# Editing a minibinder against MgrA

MgrA is a bacterial transcriptional regulator of the helix-turn-helix type. The site examined here was largely helical, with adjoining loop residues, and the binder was a 92-residue helical minibinder.

Target sequence: MKLEKVSQLLYQLKIVNQEMTAKFEKSTGYSITRYQLMMILKCKGRCSQSQLQNELKIDSAAVTRHLKLLEEKNLVKRERNKENNREVFVEITDKAKNDLALCAKKHDDSLDESQQILNIGLSDLEEEQLLELLTKLTQ

Starting binder sequence: MSLIERLKEVVRNGGPAGRQAKADARAVNARYQRGELNNDEVFNEFDDILLRFGLERFKDDPEAFQAFISILDQFDHDPAALRRALEEVAAM

Co-folded model of the target and the binder:
């Protein structure tokens, strides 16, 4: 791919990221990063902070800020490993599971596609293909 | 306006909470410059200072609090930038 086309692709990704993450936060009340953190815990269960860092691909110290914000809202619980004082385990709370279910239900049960806040204008197949491509790029 | 300049402006305009954050930043930066804190420790200390500042400064304004946290979130992939911000806030 020629440089001009690469730059156009990257510029479109920048715009899409800015617009879609802003819409996501307005709709759900969560940053995409903190939402993704909760989804990891919901899907994988109890995780270490280092596992969360690896999954989120952010700086290890930045994970601590996200966890403190979620803990303050009673969305996660942290527990230090009794056998390894430097290891911290994290699990999602029932409150967070319920909040996530309500967010998903509100979005998925929308009867008017034009009124879905997070409608990105692609078919379901196109959305799946885009996610697969983006995941490949981050691998 | 750079991300660090945006952060400095919020702290500068933070009233009593901002003055406290600057004082705390000076103390943490002094420990860092003396070699008493490593890079991860100083990042965490300053991040704690900023979080406490935001909780106090925007306690009655959830929208402003979220906007402030969004500034902090932009340092997620650049810990060196937050450490530079510590030095600049300490110098204010």
């Amino acid at each position: 791919m020629k440089l001009e086309k690469v730059s156009q692709l990257l510029y479109q990704l920048k715009i899409v990221n800015q617009e879609m993450t802003a819409k996501f936060e307005k709709s759900t009340g969560y940053s995409i990063t903190r939402y993704q953190l909760m989804m990891i815990l919901k899907c994988k269960g109890r995780c270490s902070q280092s596992q969360l860092q690896n999954e989120l691909k952010i700086d290890s110290a930045a994970v601590t800020r996200h966890l403190k914000l979620l803990e303050e809202k009673n969305l996660v619980k942290r527990e230090r490993n009794k056998e390894n004082n430097r290891e911290v385990f994290v699990e999602i709370t029932d409150k967070a599971k319920n909040d996530l279910a309500l967010c998903a239900k509100k979005h998925d049960d929308s009867l008017d596609e034009s009124q879905q806040i997070l409608n990105i204008g692609l078919s379901d197949l196109e959305e799946e293909q885009l996610l697969e491509l983006l995941t490949k790029l981050t691998q | 306006m750079s991300l660090i300049e945006r952060l400095k402006e919020v702290v500068r305009n933070g009233g009593p909470a901002g003055r406290q954050a600057k004082a705390d930043a000076r103390a943490v930066n002094a420990r860092y410059q003396r070699g008493e804190l490593n890079n991860d420790e100083v990042f965490n200390e300053f991040d704690d200072i900023l979080l406490r500042f935001g909780l106090e400064r925007f306690k009655d304004d959830p929208e402003a609090f979220q906007a402030f946290i969004s500034i902090l979130d932009q340092f997620d992939h650049d810990p060196a930038a937050l450490r530079r911000a510590l030095e600049e806030v300490a110098a204010m």

The target site combined basic residues (Arg34, Arg65, Lys68), acidic residues (Glu25, Asp59, Glu72) and nonpolar surfaces (Ile58, Ala61, Ala62, Leu69). The binder faced it mainly with helices 3 and 4, the following loop and the start of helix 5.

All structures and outcomes described here were computed predictions, untested by experiment. Each variant was made from, and compared with, the current lead, meaning the best design up to that point.

## S70R

Binding to the target was examined for the S70R variant, and the prediction was rough parity with the starting design. Ser70, on binder helix 4, had only grazed target Glu25, whereas the longer arginine formed a salt bridge with it. Binder Phe43 also gained contact with target Ala62. These additions brought no clear benefit, and the edit was set aside.

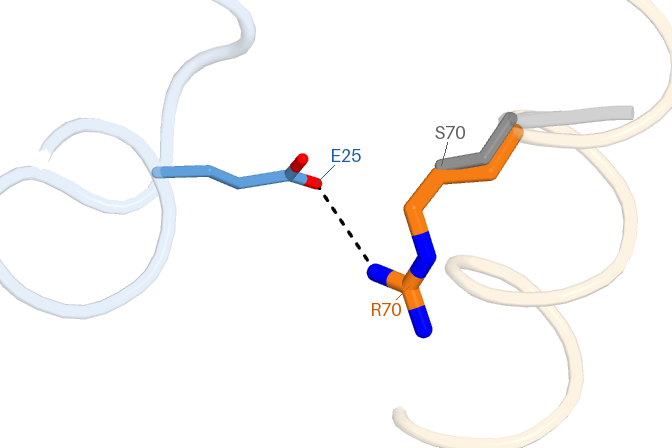
The S70R edit beside target Glu25, with the old side chain in gray, the new one in orange and the target residue in blue. These views use one predicted model apiece and draw its polar contacts as dashes; the discussion ignores those that don't recur across predictions.

## D76A

D76A was a large predicted regression from the current lead. Asp76, on binder helix 4, had formed a salt bridge with target Arg65, a hydrogen bond with His66 and a backbone-to-backbone hydrogen bond with Asp59, while resting against Ile58 and Ala62. With alanine, the binder could not be placed reliably. Removing the carboxylate probably dismantled a polar anchor, and Asp76 was kept.

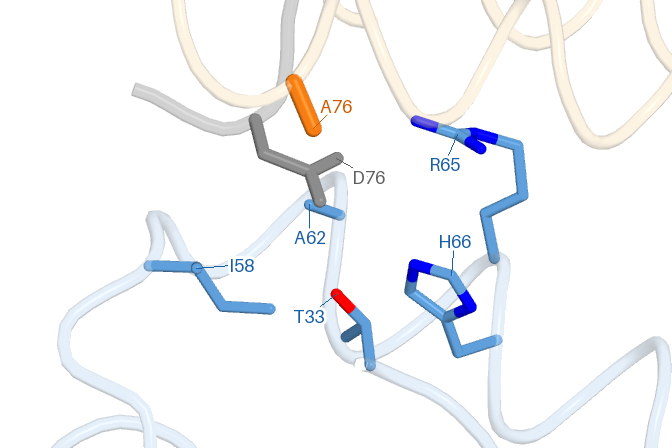
The D76A edit with target Thr33, Ile58, Ala62, Arg65 and His66.

## D48W/L72Y

For D48W/L72Y, the computed verdict was a large loss. Asp48, on binder helix 3, had paired with target Lys68, while Leu72, on helix 4, had lain against target Arg65 and hydrogen-bonded to it through the backbone. No dependable complex emerged. Either the lost charge or the added aromatic bulk could have been responsible, and neither edit was kept.

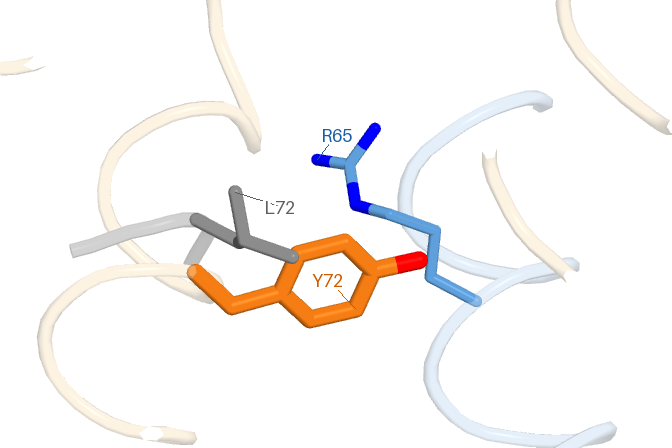
The L72Y edit beside target Arg65.

## L72P

Predicted affinity after L72P was sharply reduced, and the binder's position became uncertain. Proline lacks the amide hydrogen needed for helical hydrogen bonding and restricts the backbone. It may therefore have distorted binder helix 4 just where Leu72 had met target Arg65. Leucine was retained.

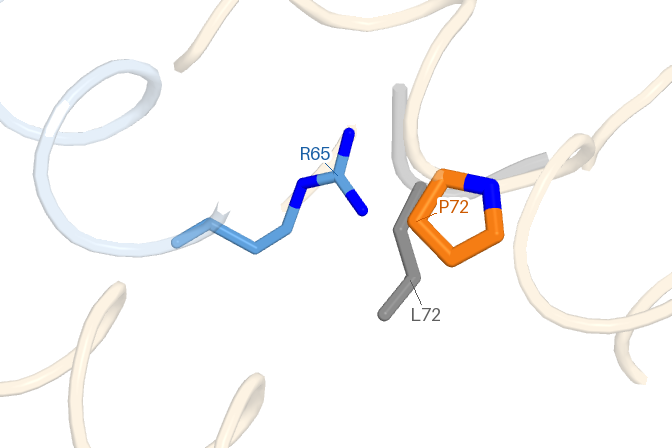
The L72P edit beside target Arg65.

## D73L

With D73L, the binder was predicted to underperform the current lead by a wide margin. Asp73, on binder helix 4, had formed salt bridges with target Arg34 and Arg65. Leucine is similarly branched but cannot offset their positive charge, which probably explained why no convincing bound arrangement remained. The edit was dropped.

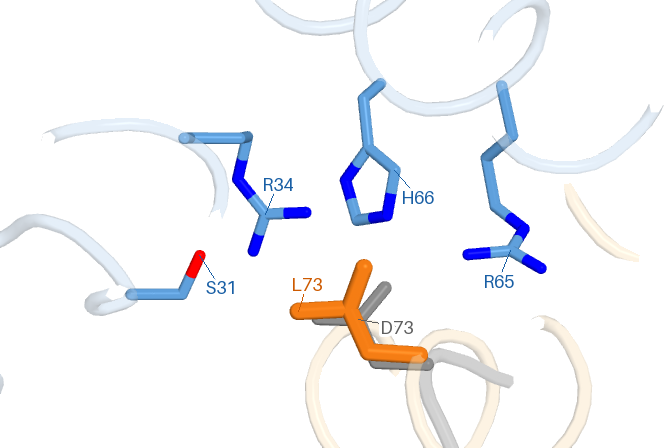
The D73L variant laid onto the earlier design's pose, with target Ser31, Arg34, Arg65 and His66.

## H77S

When binding was examined for H77S, the computed result was about level with the current lead. His77, in the binder loop after helix 4, had hydrogen-bonded to the backbone of target Lys57 and leaned on Ile58. The smaller serine only brushed these residues, suggesting that the histidine contacts contributed little overall. The lead stayed unchanged.

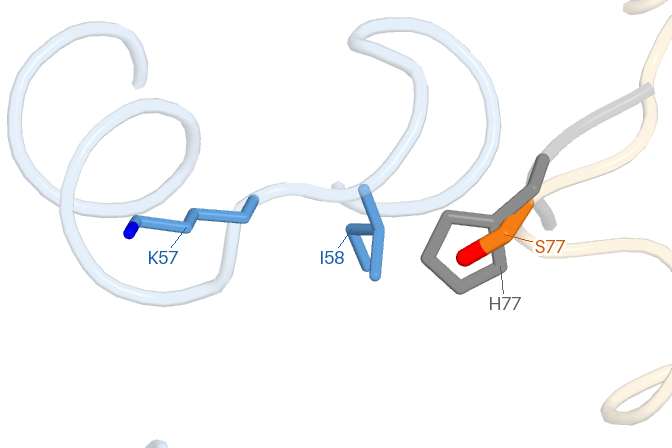
The H77S edit with target Lys57 and Ile58.

## D48L

D48L marked a steep regression in predicted binding. Leucine could not replace the salt bridge from binder Asp48 to target Lys68, and the complex was no longer well defined. The charge pair thus appeared important. Its removal might also have accounted for D48W/L72Y, leaving the effect of Tyr72 unknown. Asp48 stayed.

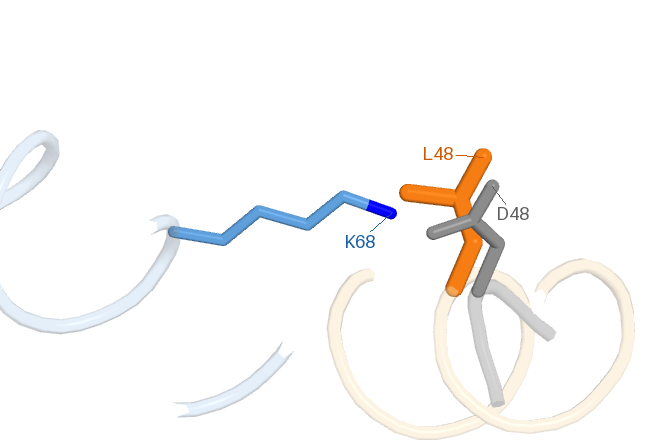
The D48L edit beside target Lys68.

## D76N

The modelled verdict on D76N was a heavy loss. Asparagine nearly matches aspartate in size and can still form hydrogen bonds, but it has no charge with which to pair with target Arg65. As with alanine, no trustworthy placement was found. Together, the two edits suggested that binder position 76 depended on the carboxylate itself, and Asp76 remained in the lead.

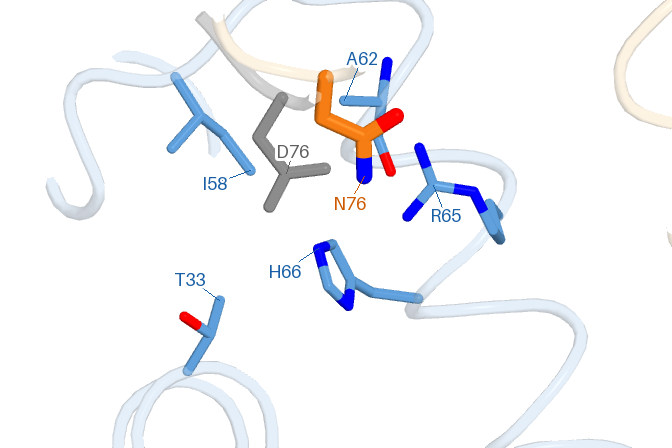
The D76N variant laid onto the earlier design's pose, with target Thr33, Ile58, Ala62, Arg65 and His66.

## L55K

After L55K, computed affinity for the target improved. Leu55, on binder helix 3, had scarcely reached target Glu72. Lysine formed a salt bridge with it, and this charge complementarity was the likely benefit. Elsewhere, binder Phe43 and Asp73 gained contact with target Ala62 and His66, respectively, while binder Leu51 and Phe65 drew away from target Lys68 and Leu69. The variant became the current lead.

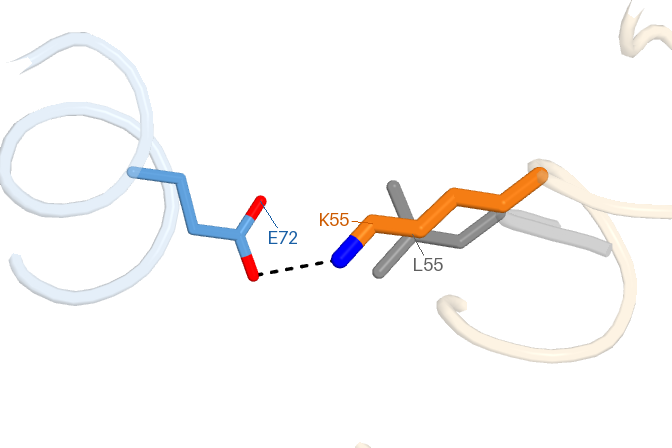
The L55K edit beside target Glu72.

## L51E

The L51E binder was predicted to underperform the current lead. In that lead, Leu51 on helix 3 had rested against target Arg65. Glutamate formed a salt bridge with this arginine and touched target Leu69, but it also brought a negative charge close to target Glu72. In addition, binder Leu72 lost both its packing and its backbone hydrogen bond with Arg65. The repulsion and the lost contacts may have outweighed the new charge pair, so Leu51 was kept.

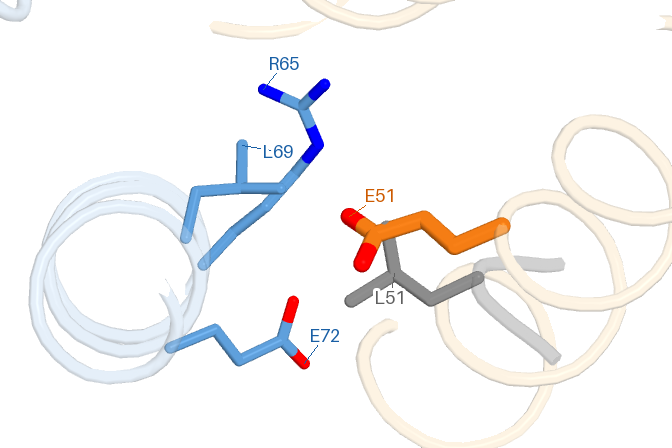
The L51E edit with target Arg65, Leu69 and Glu72.

## D73W/H77W

Binding was examined for D73W/H77W, and the prediction was a large loss relative to the current lead. Binder Asp73 had bridged target Arg34 and Arg65 and touched His66, while binder His77 had engaged target Lys57 and Ile58. With two bulky tryptophans, the complex could not be modelled with confidence. Given D73L, losing the charge at position 73 was a plausible cause, although the two edits could not be separated. Both were discarded.

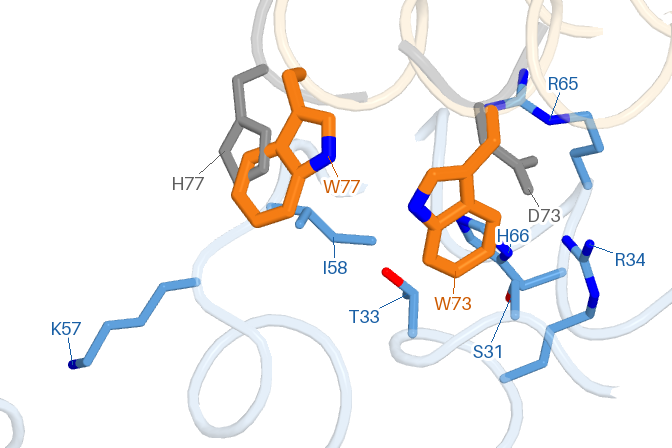
The D73W/H77W variant laid onto the earlier design's pose, with target Ser31, Thr33, Arg34, Lys57, Ile58, Arg65 and His66.

## N44A/S70R

N44A/S70R was a predicted improvement on the current lead. Asn44, on binder helix 3, had lain against target Thr64, whereas alanine only skimmed target Ala61. At binder position 70, arginine replaced serine's glancing contact with target Glu25 by both packing and a salt bridge. Binder Leu51 and Phe65 regained their contacts with target Lys68 and Leu69, while binder Phe43 and Asp73 lost theirs with target Ala62 and His66.

S70R alone had been neutral in the starting design. The gain could therefore have come from N44A, from the pair together, or from Arg70 behaving differently once Lys55 was present. Both edits were carried forward with L55K.

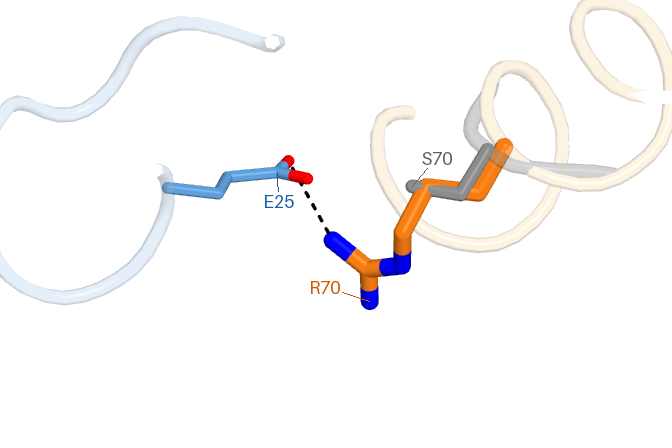
The S70R edit of the N44A/S70R variant beside target Glu25.

## D73E

For D73E, the computed verdict was neutral. Glutamate, one methylene longer than binder Asp73, kept the salt bridge with target Arg34 but lost the one with Arg65. It also hydrogen-bonded to target Ser31 and lay against His66. The position appeared to tolerate a change in reach provided that the negative charge remained. With no clear gain, the lead kept aspartate.

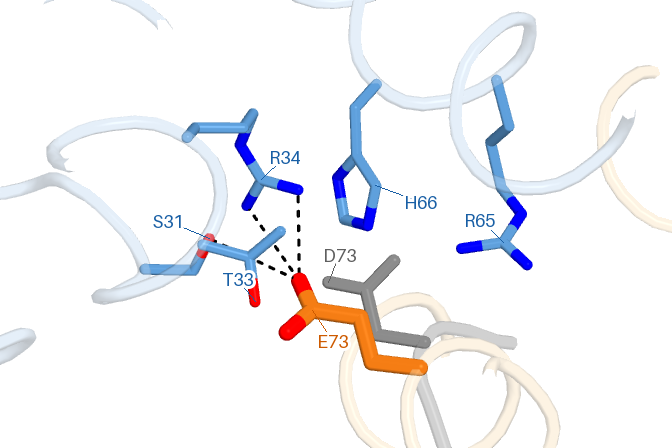
The D73E edit with target Ser31, Thr33, Arg34, Arg65 and His66.

## D73Y

Expected affinity after D73Y was greatly reduced. Tyrosine offers a hydroxyl group, but its large, uncharged side chain could not reproduce the salt bridges from binder Asp73 to target Arg34 and Arg65, and the binding arrangement became unclear. Every variant lacking an acid here had now fared badly, which pointed to charge as the main requirement. The edit was not kept.

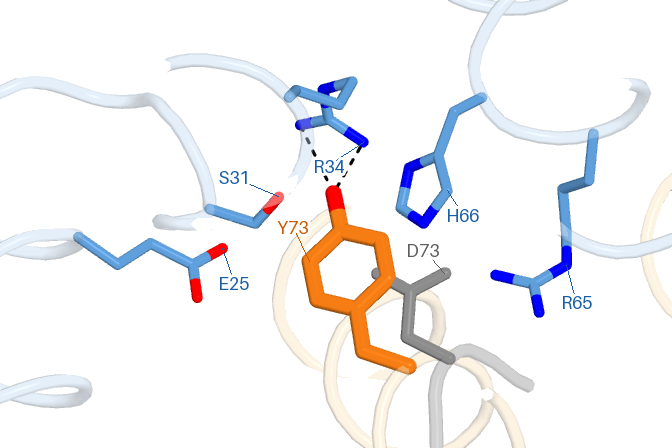
The D73Y edit with target Glu25, Ser31, Arg34, Arg65 and His66.

## P79I

With P79I, the binder was computed to fall short of the current lead. Pro79, at the start of binder helix 5, had sat against target Asp59, which isoleucine hardly reached. Binder Asp40 was no longer close to the like charge of Asp59, but any relief was apparently insufficient. Proline is often well suited to the first turn of a helix, and its rigid ring may have helped shape this edge of the interface. Pro79 stayed.

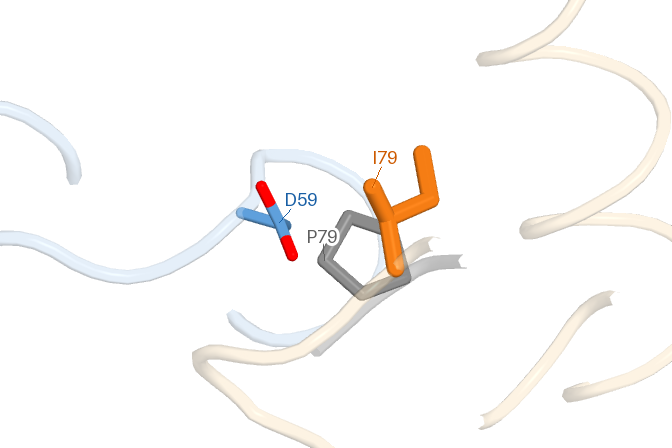
The P79I edit beside target Asp59.

## F43V

When binding was examined for F43V, the predicted result was a gain over the current lead. Phe43, on binder helix 3, had rested on target Ala61. The smaller valine made only faint contact with target Asp59 and Ala61, while binder Asp47 now settled against Ala61. Removing the ring may have let the helix sit more comfortably, although the contacts alone did not clearly explain the gain. The variant became the current lead.

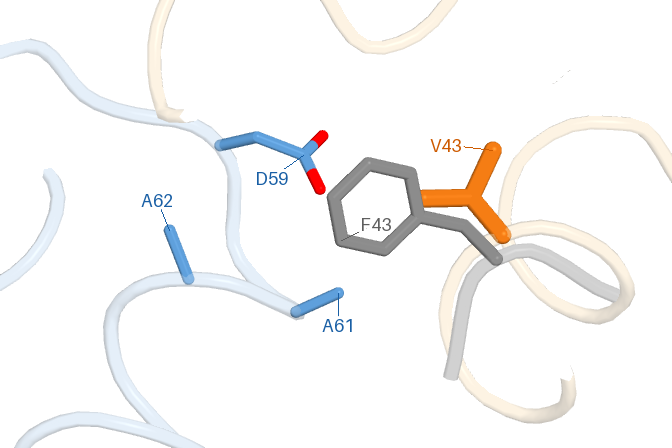
The F43V edit with target Asp59, Ala61 and Ala62.

## P79H

P79H was a predicted regression from the current lead. Histidine kept the contact that binder Pro79 had made with target Asp59 and added a backbone hydrogen bond to it. Binder Asp78 and Leu72 also gained backbone hydrogen bonds, to target Asp59 and Arg65 respectively, and binder Asp40 no longer lay near Asp59. These seemingly favorable changes did not account for the loss. As with P79I, giving up proline's backbone constraint was a possible cause, and the edit was dropped.

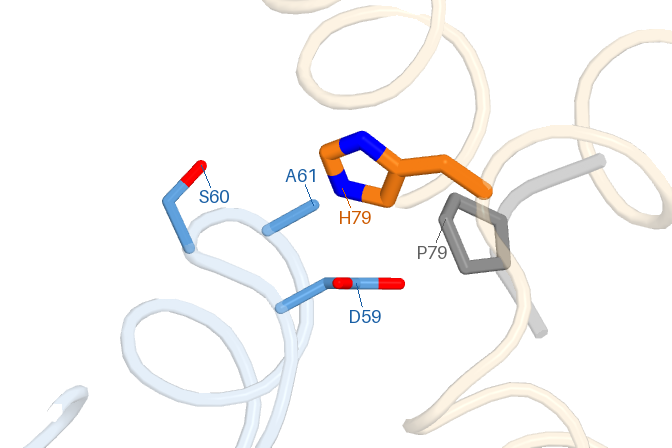
The P79H edit with target Asp59, Ser60 and Ala61.

## The final design: F43V/N44A/L55K/S70R

The best design overall carried F43V/N44A/L55K/S70R. It ranked far above the starting design in predicted binding, and its interface was modelled with confidence.

Final binder sequence: MSLIERLKEVVRNGGPAGRQAKADARAVNARYQRGELNNDEVVAEFDDILLRFGKERFKDDPEAFQAFIRILDQFDHDPAALRRALEEVAAM

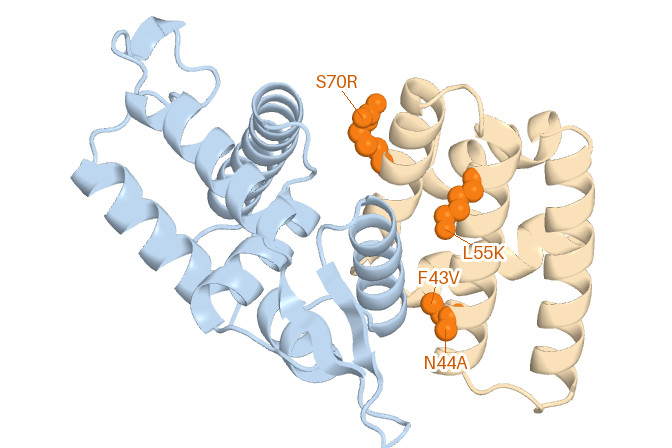
The whole final complex, with the target in pale blue, the binder in pale orange and the side chains of F43V/N44A/L55K/S70R as orange spheres.

## What MgrA wants from a binder

The predictions favored acidic binder side chains facing the basic part of the site: Asp76 against target Arg65 and His66, Asp73 against target Arg34 and Arg65, and Asp48 against target Lys68. Glutamate served about equally well at position 73, but every variant that removed one of these charges suffered a large loss, even with a replacement as similar as asparagine. Binder Asp47 also paired with Arg65, although it was never edited.

Opposite the target's glutamates, the predictions favored long basic side chains. Binder Lys55, paired with target Glu72, helped as a single edit, whereas binder Arg70, paired with target Glu25, was part of a gain only alongside N44A. Binder Leu51, Phe65 and Ile69 supplied nonpolar contact with target Leu69, and binder Leu72 lay against target Arg65. The preferred design also had smaller side chains at positions 43 and 44 and kept proline at 79, while position 77 tolerated serine.

The changes to avoid, according to the predictions, were uncharged residues at binder positions 48, 73 and 76, proline within helix 4 at position 72, glutamate at position 51 near target Glu72, and isoleucine or histidine in place of Pro79. An added salt bridge or hydrogen bond did not by itself ensure better predicted binding.